# Side-chain substitutions in a minibinder against a HEAT repeat protein

The target is a HEAT repeat domain-containing protein from Bacteroidota.

Target sequence: MRFFCSSCWNEIAQDTKVCPSCGADIAVLDASSFDEKIMRAFHHPDPQTVRRAVFISGEKQIPQAKEPLIELLKNTKDPYLQEEILKALCHYDDPSLVNIVQPYSLAPYSLIVRITAGNYIRKFLNQK

Starting binder sequence: MLEEIIKKRSDNPFLALLDIVYLLEKAKKAGKKPSPEEIRSAMKWFRRFYPESEVKEFFEKYL

Computed backbone of the complex, before any changes:
């Protein structure tokens, strides 16, 4: 059985109280909700884990995840993660996000990212 | 199907849980429903690492 800090994802010893790598209070992290643990996994070192956490957050429409998803979108160059974030943001049905999404419909982003962003924008433009 | 994910991630319960919830949500979008027996078996395994209330929170909507 391996134990991990759910803030920085470094491996820790059983019964660790303060993460030696990032200083987080392990009892506080362990007491957090599943939704909070999902949002911390946006920073997991494994890209597939990050993409899965993003997908789950969108499907659940985690209210607190909208801003972390926007921040993650701005900070990644991975087109598969960009695609997944744009799809997750679409679930929130929030037309104010169009301005944030619009640049992703243009060059130099990959085709799948541009299509995904375009679909998002068209959804709200057709609601004029 | 869920047992295969548990075997792969047996040393990392959070990642096993993440992968299983991902699979269940994908199946739900495709109109597929995993057997209640598979879900209850996964819940039994996860109770080794998580309180029963958290395990219920993770899985009860799929039953």
């Amino acid at each position: 059985m391996r134990f991990f800090c759910s803030s920085c994802w470094n491996e820790i010893a059983q019964d660790t109280k303060v993460c030696p790598s990032c200083g987080a209070d392990i009892a506080v992290l362990d007491a957090s909700s599943f939704d909070e643990k999902i949002m911390r996994a946006f920073h997991h070192p494994d890209p597939q884990t990050v993409r899965r956490a993003v997908f789950i957050s969108g499907e659940k429409q985690i209210p607190q995840a909208k801003e972390p998803l926007i921040e993650l979108l701005k900070n990644t160059k991975d087109p598969y993660l960009q695609e997944e974030i744009l799809k997750a943001l679409c679930h929130y049905d929030d037309p104010s996000l169009v301005n944030i999404v619009q640049p992703y419909s243009l060059a130099p982003y990959s085709l799948i990212v541009r299509i995904t962003a375009g679909n998002y924008i068209r959804k709200f433009l057709n609601q004029k | 199907m869920l047992e295969e994910i548990i075997k792969k991630r047996s040393d990392n319960p959070f990642l096993a849980l993440l992968d299983i919830v991902y699979l269940l949500e994908k199946a739900k979008k495709a109109g597929k429903k995993p057997s209640p027996e598979e879900i209850r078996s996964a819940m039994k395994w996860f109770r080794r690492f998580y309180p029963e209330s958290e395990v219920k929170e993770f899985f009860e909507k799929y039953l």

Every structure and every change in binding described here is a computed prediction rather than a measurement.

## 1. Positions 21 and 57

The starting binder is the first template, the best design so far on which each step builds. With V to Y at position 21 and E to Y at position 57 installed, it is predicted to be an inferior binder. Binder V21, on helix 2, rests against target I56, while binder E57 has no lasting contact. The variant cannot be placed on the target with confidence. Tyrosine may be too bulky at position 21, although the two substitutions cannot be separated. The template stays.

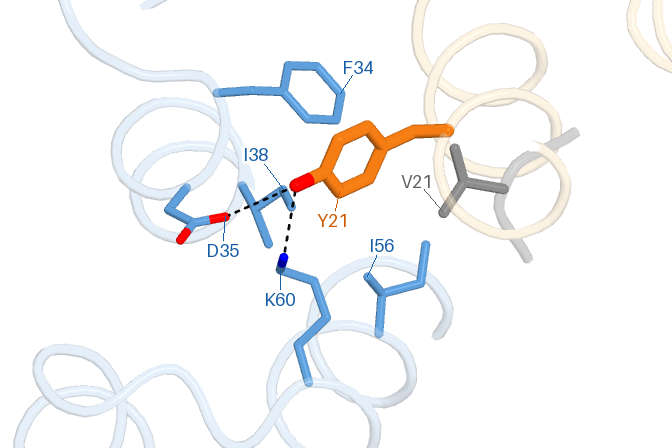
V to Y at position 21, with the old side chain in gray, the new one in orange and target residues, including F34, I38 and I56, in blue. Throughout, dashed lines are the polar contacts of just the one model drawn; the text follows the consensus of the predictions, so the two can differ.

## 2. Positions 18 and 21

With L to G at position 18 and V to S at position 21, the variant's predicted affinity is far lower than the template's. Binder L18 lies against target R52 and I56, and binder V21 also meets I56. Glycine has no side chain and serine is small and polar, so the pair probably strips away nonpolar surface that covers this patch. No reliable complex emerges, and neither substitution is kept.

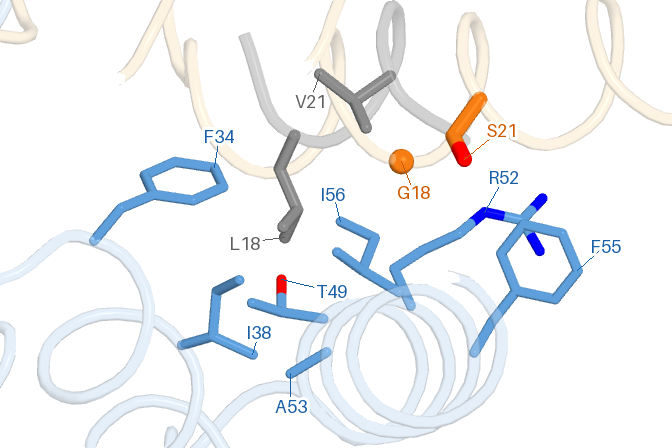
L to G at position 18 and V to S at position 21, with target F34, I38, R52 and I56.

## 3. Positions 11 and 49

For D to E at position 11 with F to L at position 49, modelled binding moves in neither direction. Binder D11, in a loop, holds target R2 through a salt bridge and a hydrogen bond between backbones; the longer glutamate only grazes target M1 and R2. Binder F49 leans on target M1, whereas leucine finds no steady partner. These losses carry no evident cost, which suggests that the template depends little on those contacts. It remains unchanged.

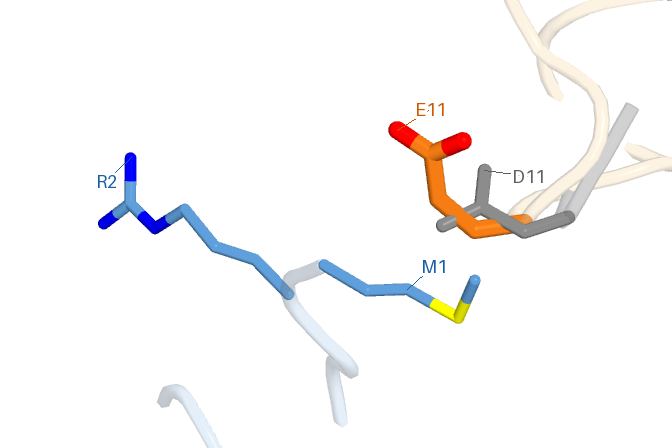
D to E at position 11 near target M1 and R2, with the old binder laid onto the new pose.

## 4. Positions 18 and 22

Given L to V at position 18 and Y to Q at position 22, the design is expected to prove a far inferior binder. In the template, L18 and Y22 together cover target R52, F55 and I56. Valine is shorter than leucine and less suited to a helix, and glutamine lacks tyrosine's broad ring. Either could weaken the patch, but the variant has no trustworthy pose in which to check. Both are discarded.

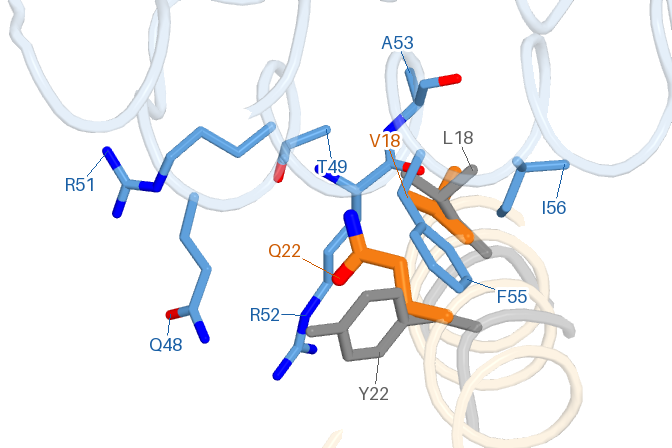
L to V at position 18 and Y to Q at position 22, laid onto the earlier design's pose beside target R52, F55 and I56.

## 5. Positions 12 and 58

The computed affinity of the variant with N to F at position 12 and F to L at position 58 is far higher than the template's. Binder N12 touches target F4 and binder F58 touches target F34, yet neither replacement makes a steady contact. Elsewhere, binder L15 gains target W9, binder V21 gains target F34, and the backbone of binder S41 forms a hydrogen bond to target R52, while binder D11 releases target R2. The benefit may therefore be indirect, and cannot be assigned to either substitution. This variant becomes the template.

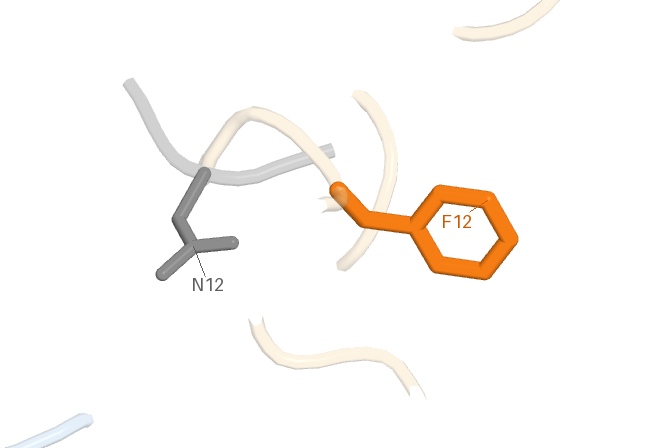
N to F at position 12, with the old binder laid onto the new pose and no target residue close enough to be drawn.

## 6. Positions 25 and 47

With E to M at position 25 and R to Y at position 47, the direction of predicted binding is upward. Binder E25 lies against target F55 and E59, bringing two negative charges together. Methionine, neutral and flexible, keeps both neighbours and also reaches target I56 and K60. Position 47 has no steady contact before or after, so relief of repulsion and wider packing at 25 are the likelier explanation, though untested alone. Binder D11 also recovers its backbone bond to target R2, while binder S41 and A42 lose theirs to target R52. Both substitutions enter the template.

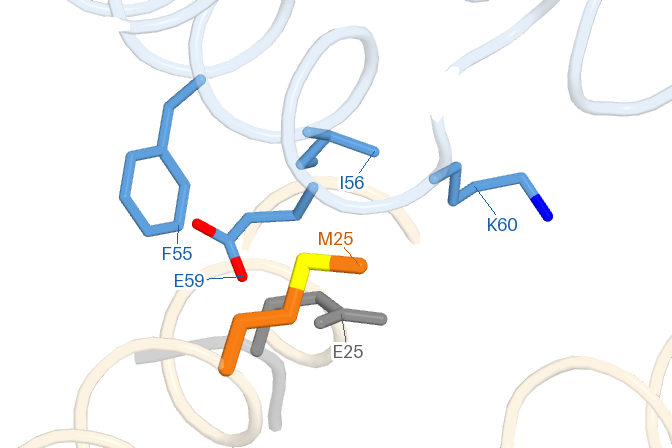
E to M at position 25, with target F55, I56, E59 and K60.

## 7. Positions 21 and 22

Carrying V to I at position 21 and Y to W at position 22, the design is predicted to be a roughly equivalent binder. Isoleucine meets target F34 and I56, as valine does, and tryptophan covers target R52, F55 and I56, as tyrosine does. Somewhat larger side chains of similar character appear to fit, but they reach no new partners. The template is retained.

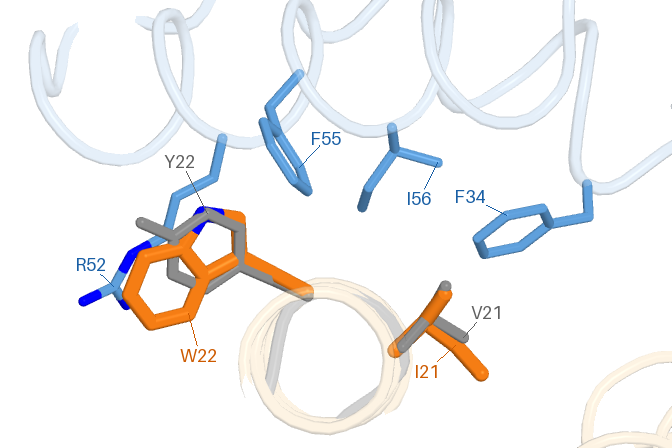
Y to W at position 22 and V to I at position 21, with target F34, R52, F55 and I56.

## 8. Positions 11 and 18

After D to G at position 11 and L to Y at position 18, modelled affinity is far below the template's. Binder D11 engages target R2, and binder L18 nestles among target I38, R52 and I56. The variant has no dependable placement. Tyrosine may crowd a space suited to leucine, and glycine may loosen the loop. The pair is dropped.

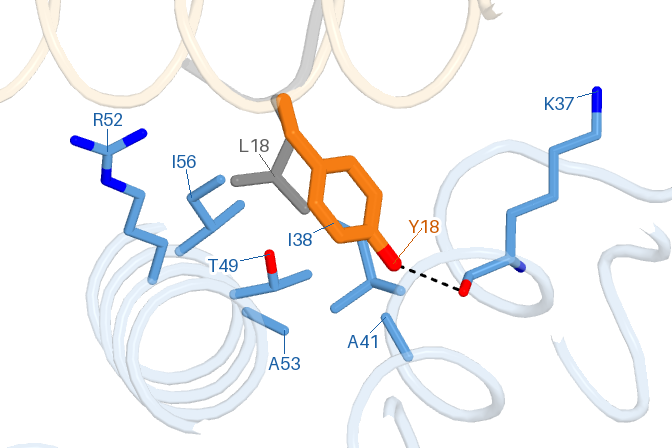
L to Y at position 18, with target I38, A41, R52 and I56.

## 9. Positions 10 and 12

S to K at position 10, with F to N at position 12, moves predicted binding upward. Lysine, like serine, only brushes target M1. Binder F12 contacts target F4 and W9 in this template, and the restored asparagine keeps only F4. Binder D11 gains a hydrogen bond to the backbone of target M1, while binder F14 loses target I38. A better seated loop may account for the gain. The phenylalanine from step 5 is evidently dispensable here, and this variant becomes the template.

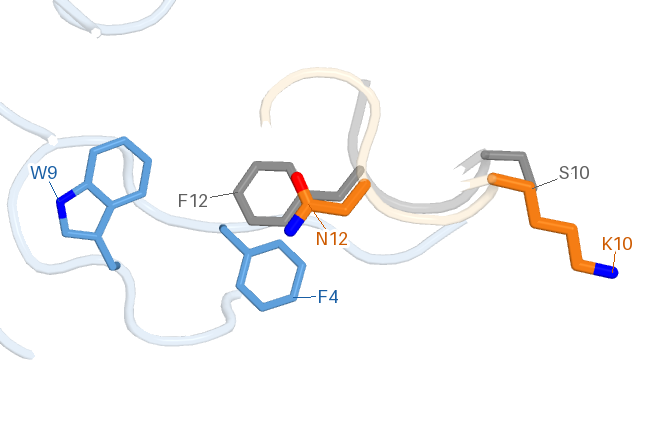
F to N at position 12 and S to K at position 10, with target F4 and W9.

## 10. Positions 11 and 58

With D to E at position 11 and L to Y at position 58 in place, the binder is expected to be far inferior. Glutamate keeps the backbone bond to target R2 and adds a salt bridge, but gives up aspartate's contacts with target M1. Binder L58 by now touches target F34, as does the tyrosine, but in the variant binder E54 loses its hydrogen bond to the F34 backbone. Since glutamate is tolerated in step 3, suspicion leans toward the bulky tyrosine, although that template differs. Neither is adopted.

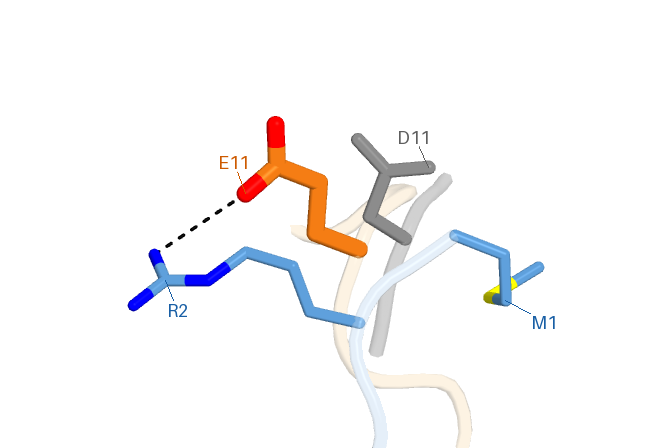
D to E at position 11, with target M1 and R2.

## 11. Positions 29 and 54

The variant with K to H at position 29 and E to A at position 54 has a lower predicted affinity than the template. Binder K29 forms a salt bridge with target E59, which the mostly neutral histidine replaces with a hydrogen bond. Alanine touches target F34 but cannot reproduce glutamate's hydrogen bond to its backbone. Binder L18 also loses target I38 and R52. Any of these changes could contribute, and the template stands.

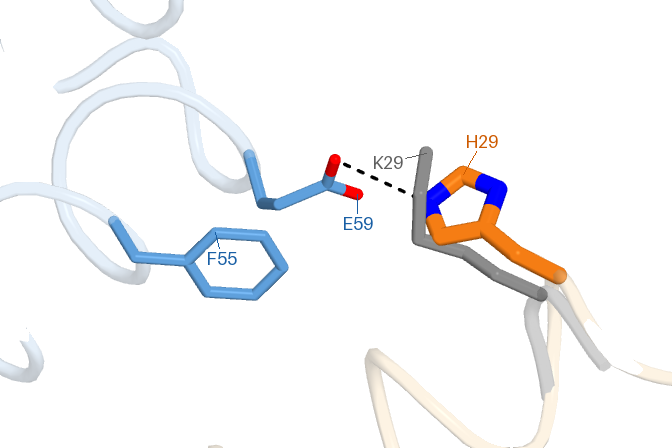
K to H at position 29, with target F55 and E59.

## 12. Positions 12 and 29

For N to V at position 12 with K to H at position 29, the direction of computed binding is steeply downward. Valine loses asparagine's contact with target F4, and histidine scarcely reaches target E59, so the salt bridge disappears. The binder shifts, and its D11 loses the hydrogen bonds to target M1 and R2. The drop exceeds that of step 11, which shares the histidine, hinting that branched valine suits this loop poorly. The variant is set aside.

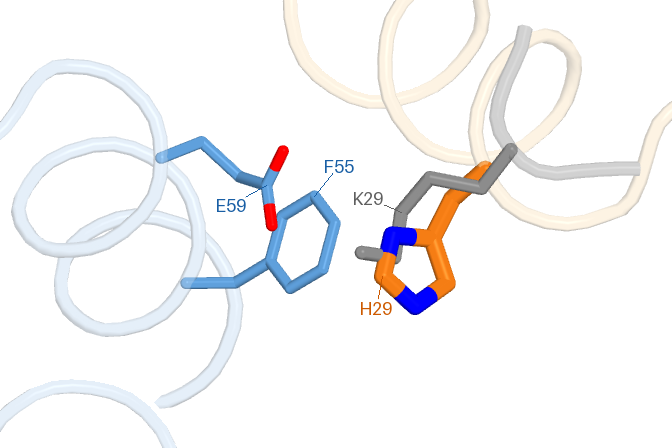
K to H at position 29, shown beside target F55 and E59.

## 13. Positions 11 and 22

D to K at position 11 and Y to W at position 22 are predicted to make an inferior binder. Tryptophan preserves tyrosine's contacts with target R52, F55 and I56. Lysine gives up aspartate's hold on target M1 and R2 and merely skims target F3 and F4, while binder P13 also leaves M1. Because tryptophan is tolerated in step 7, lysine is the likelier cause, perhaps through repulsion from target R2. The template is unchanged.

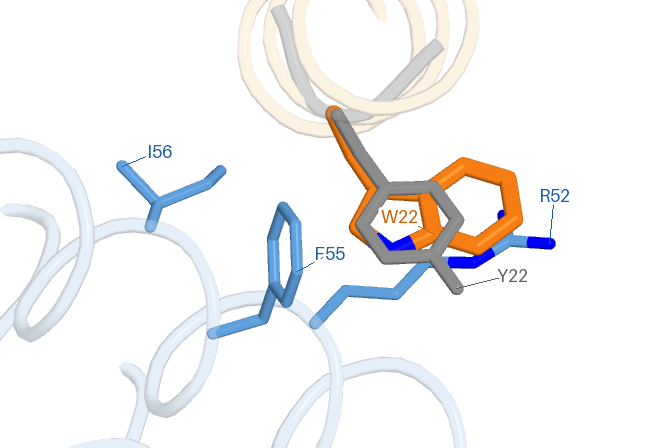
Y to W at position 22, with target R52, F55 and I56.

## 14. Positions 14 and 54

With F to W at position 14 and E to H at position 54, expected affinity is far lower than the template's. Binder F14 sits among target W9, F34 and K37; the larger tryptophan exchanges F34 for target A41. Histidine loses glutamate's bond to the target F34 backbone and only grazes target A31 and S32. Both substitutions thus withdraw from F34, which may explain the size of the loss. Neither is carried forward.

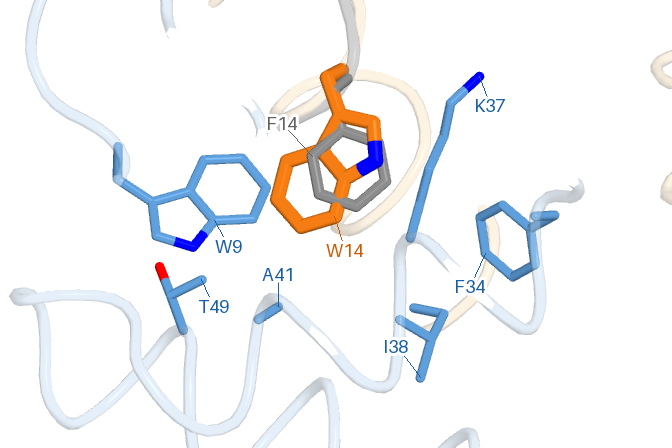
F to W at position 14, with target W9, F34, K37 and A41.

## 15. Positions 11 and 18

D to G at position 11 and L to Y at position 18, now made on the current template, send predicted binding sharply downward. Here binder D11 bonds to both target M1 and R2, and binder L18 still meets target I38, R52 and I56. As in step 8, no credible complex results, so the intervening loop substitutions do not rescue the pair. It is again rejected.

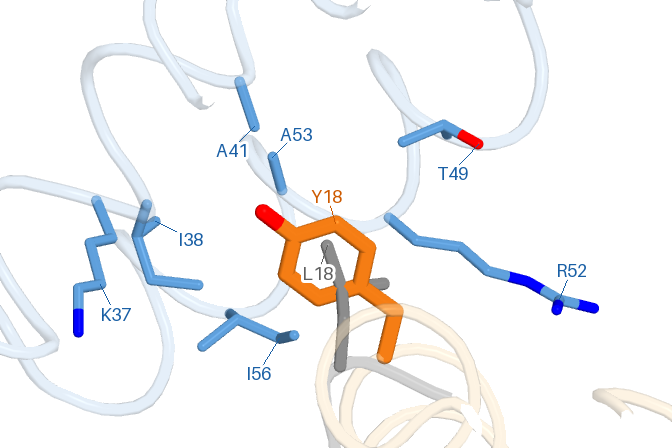
L to Y at position 18, among target I38, R52, A53 and I56.

## 16. Positions 15 and 50

With L to V at position 15 and Y to F at position 50 installed, the binder is modelled as far inferior. Before and after, position 15 only brushes target H44 and T49, and position 50 target K37, so their own contacts do not explain the result. Elsewhere, binder D11 loses target M1, and binder F14 loses target F34 as binder L18 gains it. The two positions may help to seat other residues. The template is kept.

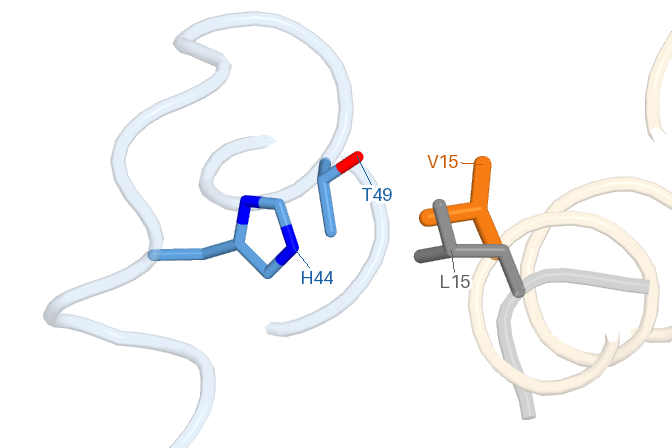
L to V at position 15, with target H44 and T49.

## The resulting design and the target's preferences

The best design overall is the template from step 9, predicted to bind far better than the starting binder. It carries S to K at position 10, E to M at position 25, R to Y at position 47 and F to L at position 58.

Final binder sequence: MLEEIIKKRKDNPFLALLDIVYLLMKAKKAGKKPSPEEIRSAMKWFYRFYPESEVKELFEKYL

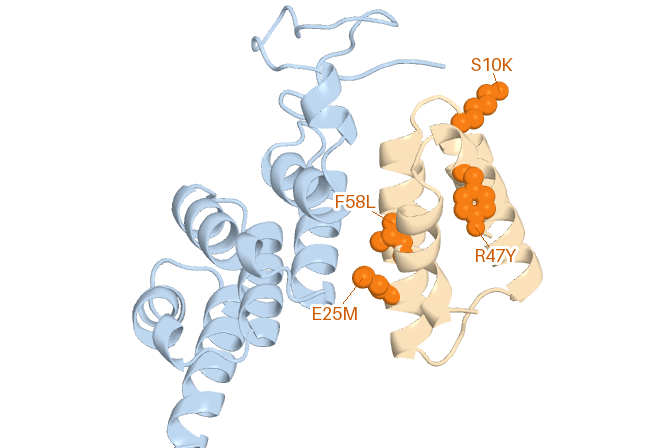
The whole final complex, with the target in pale blue, the binder in pale orange and the side chains that differ from the start as orange spheres.

The predictions favor a largely nonpolar face on binder helix 2, where F14, L17, L18, V21, Y22 and M25 cover target W9, F34, I38, R52, F55 and I56. They suggest phenylalanine at 14, leucine at 18, valine or isoleucine at 21, a large aromatic at 22, and a neutral, flexible side chain at 25, beside target E59. Salt bridges border this face, from binder K29 to target E59 and from binder D19, which is never varied, to target R52.

Outside that helix, they favor binder D11 and N12 against target M1, R2 and F4, and binder E54 and L58 at target F34. As all substitutions come in pairs, these individual preferences remain inferences. With that caution, the predictions argue against shrinking positions 18 or 21 or placing tyrosine there, and against glycine or lysine at 11, valine at 12, tryptophan at 14, an acid at 25 and an aromatic at 58. They also favor preserving the polar bonds at 29 and 54, and keeping binder L15 and Y50 despite their slight contact with the target.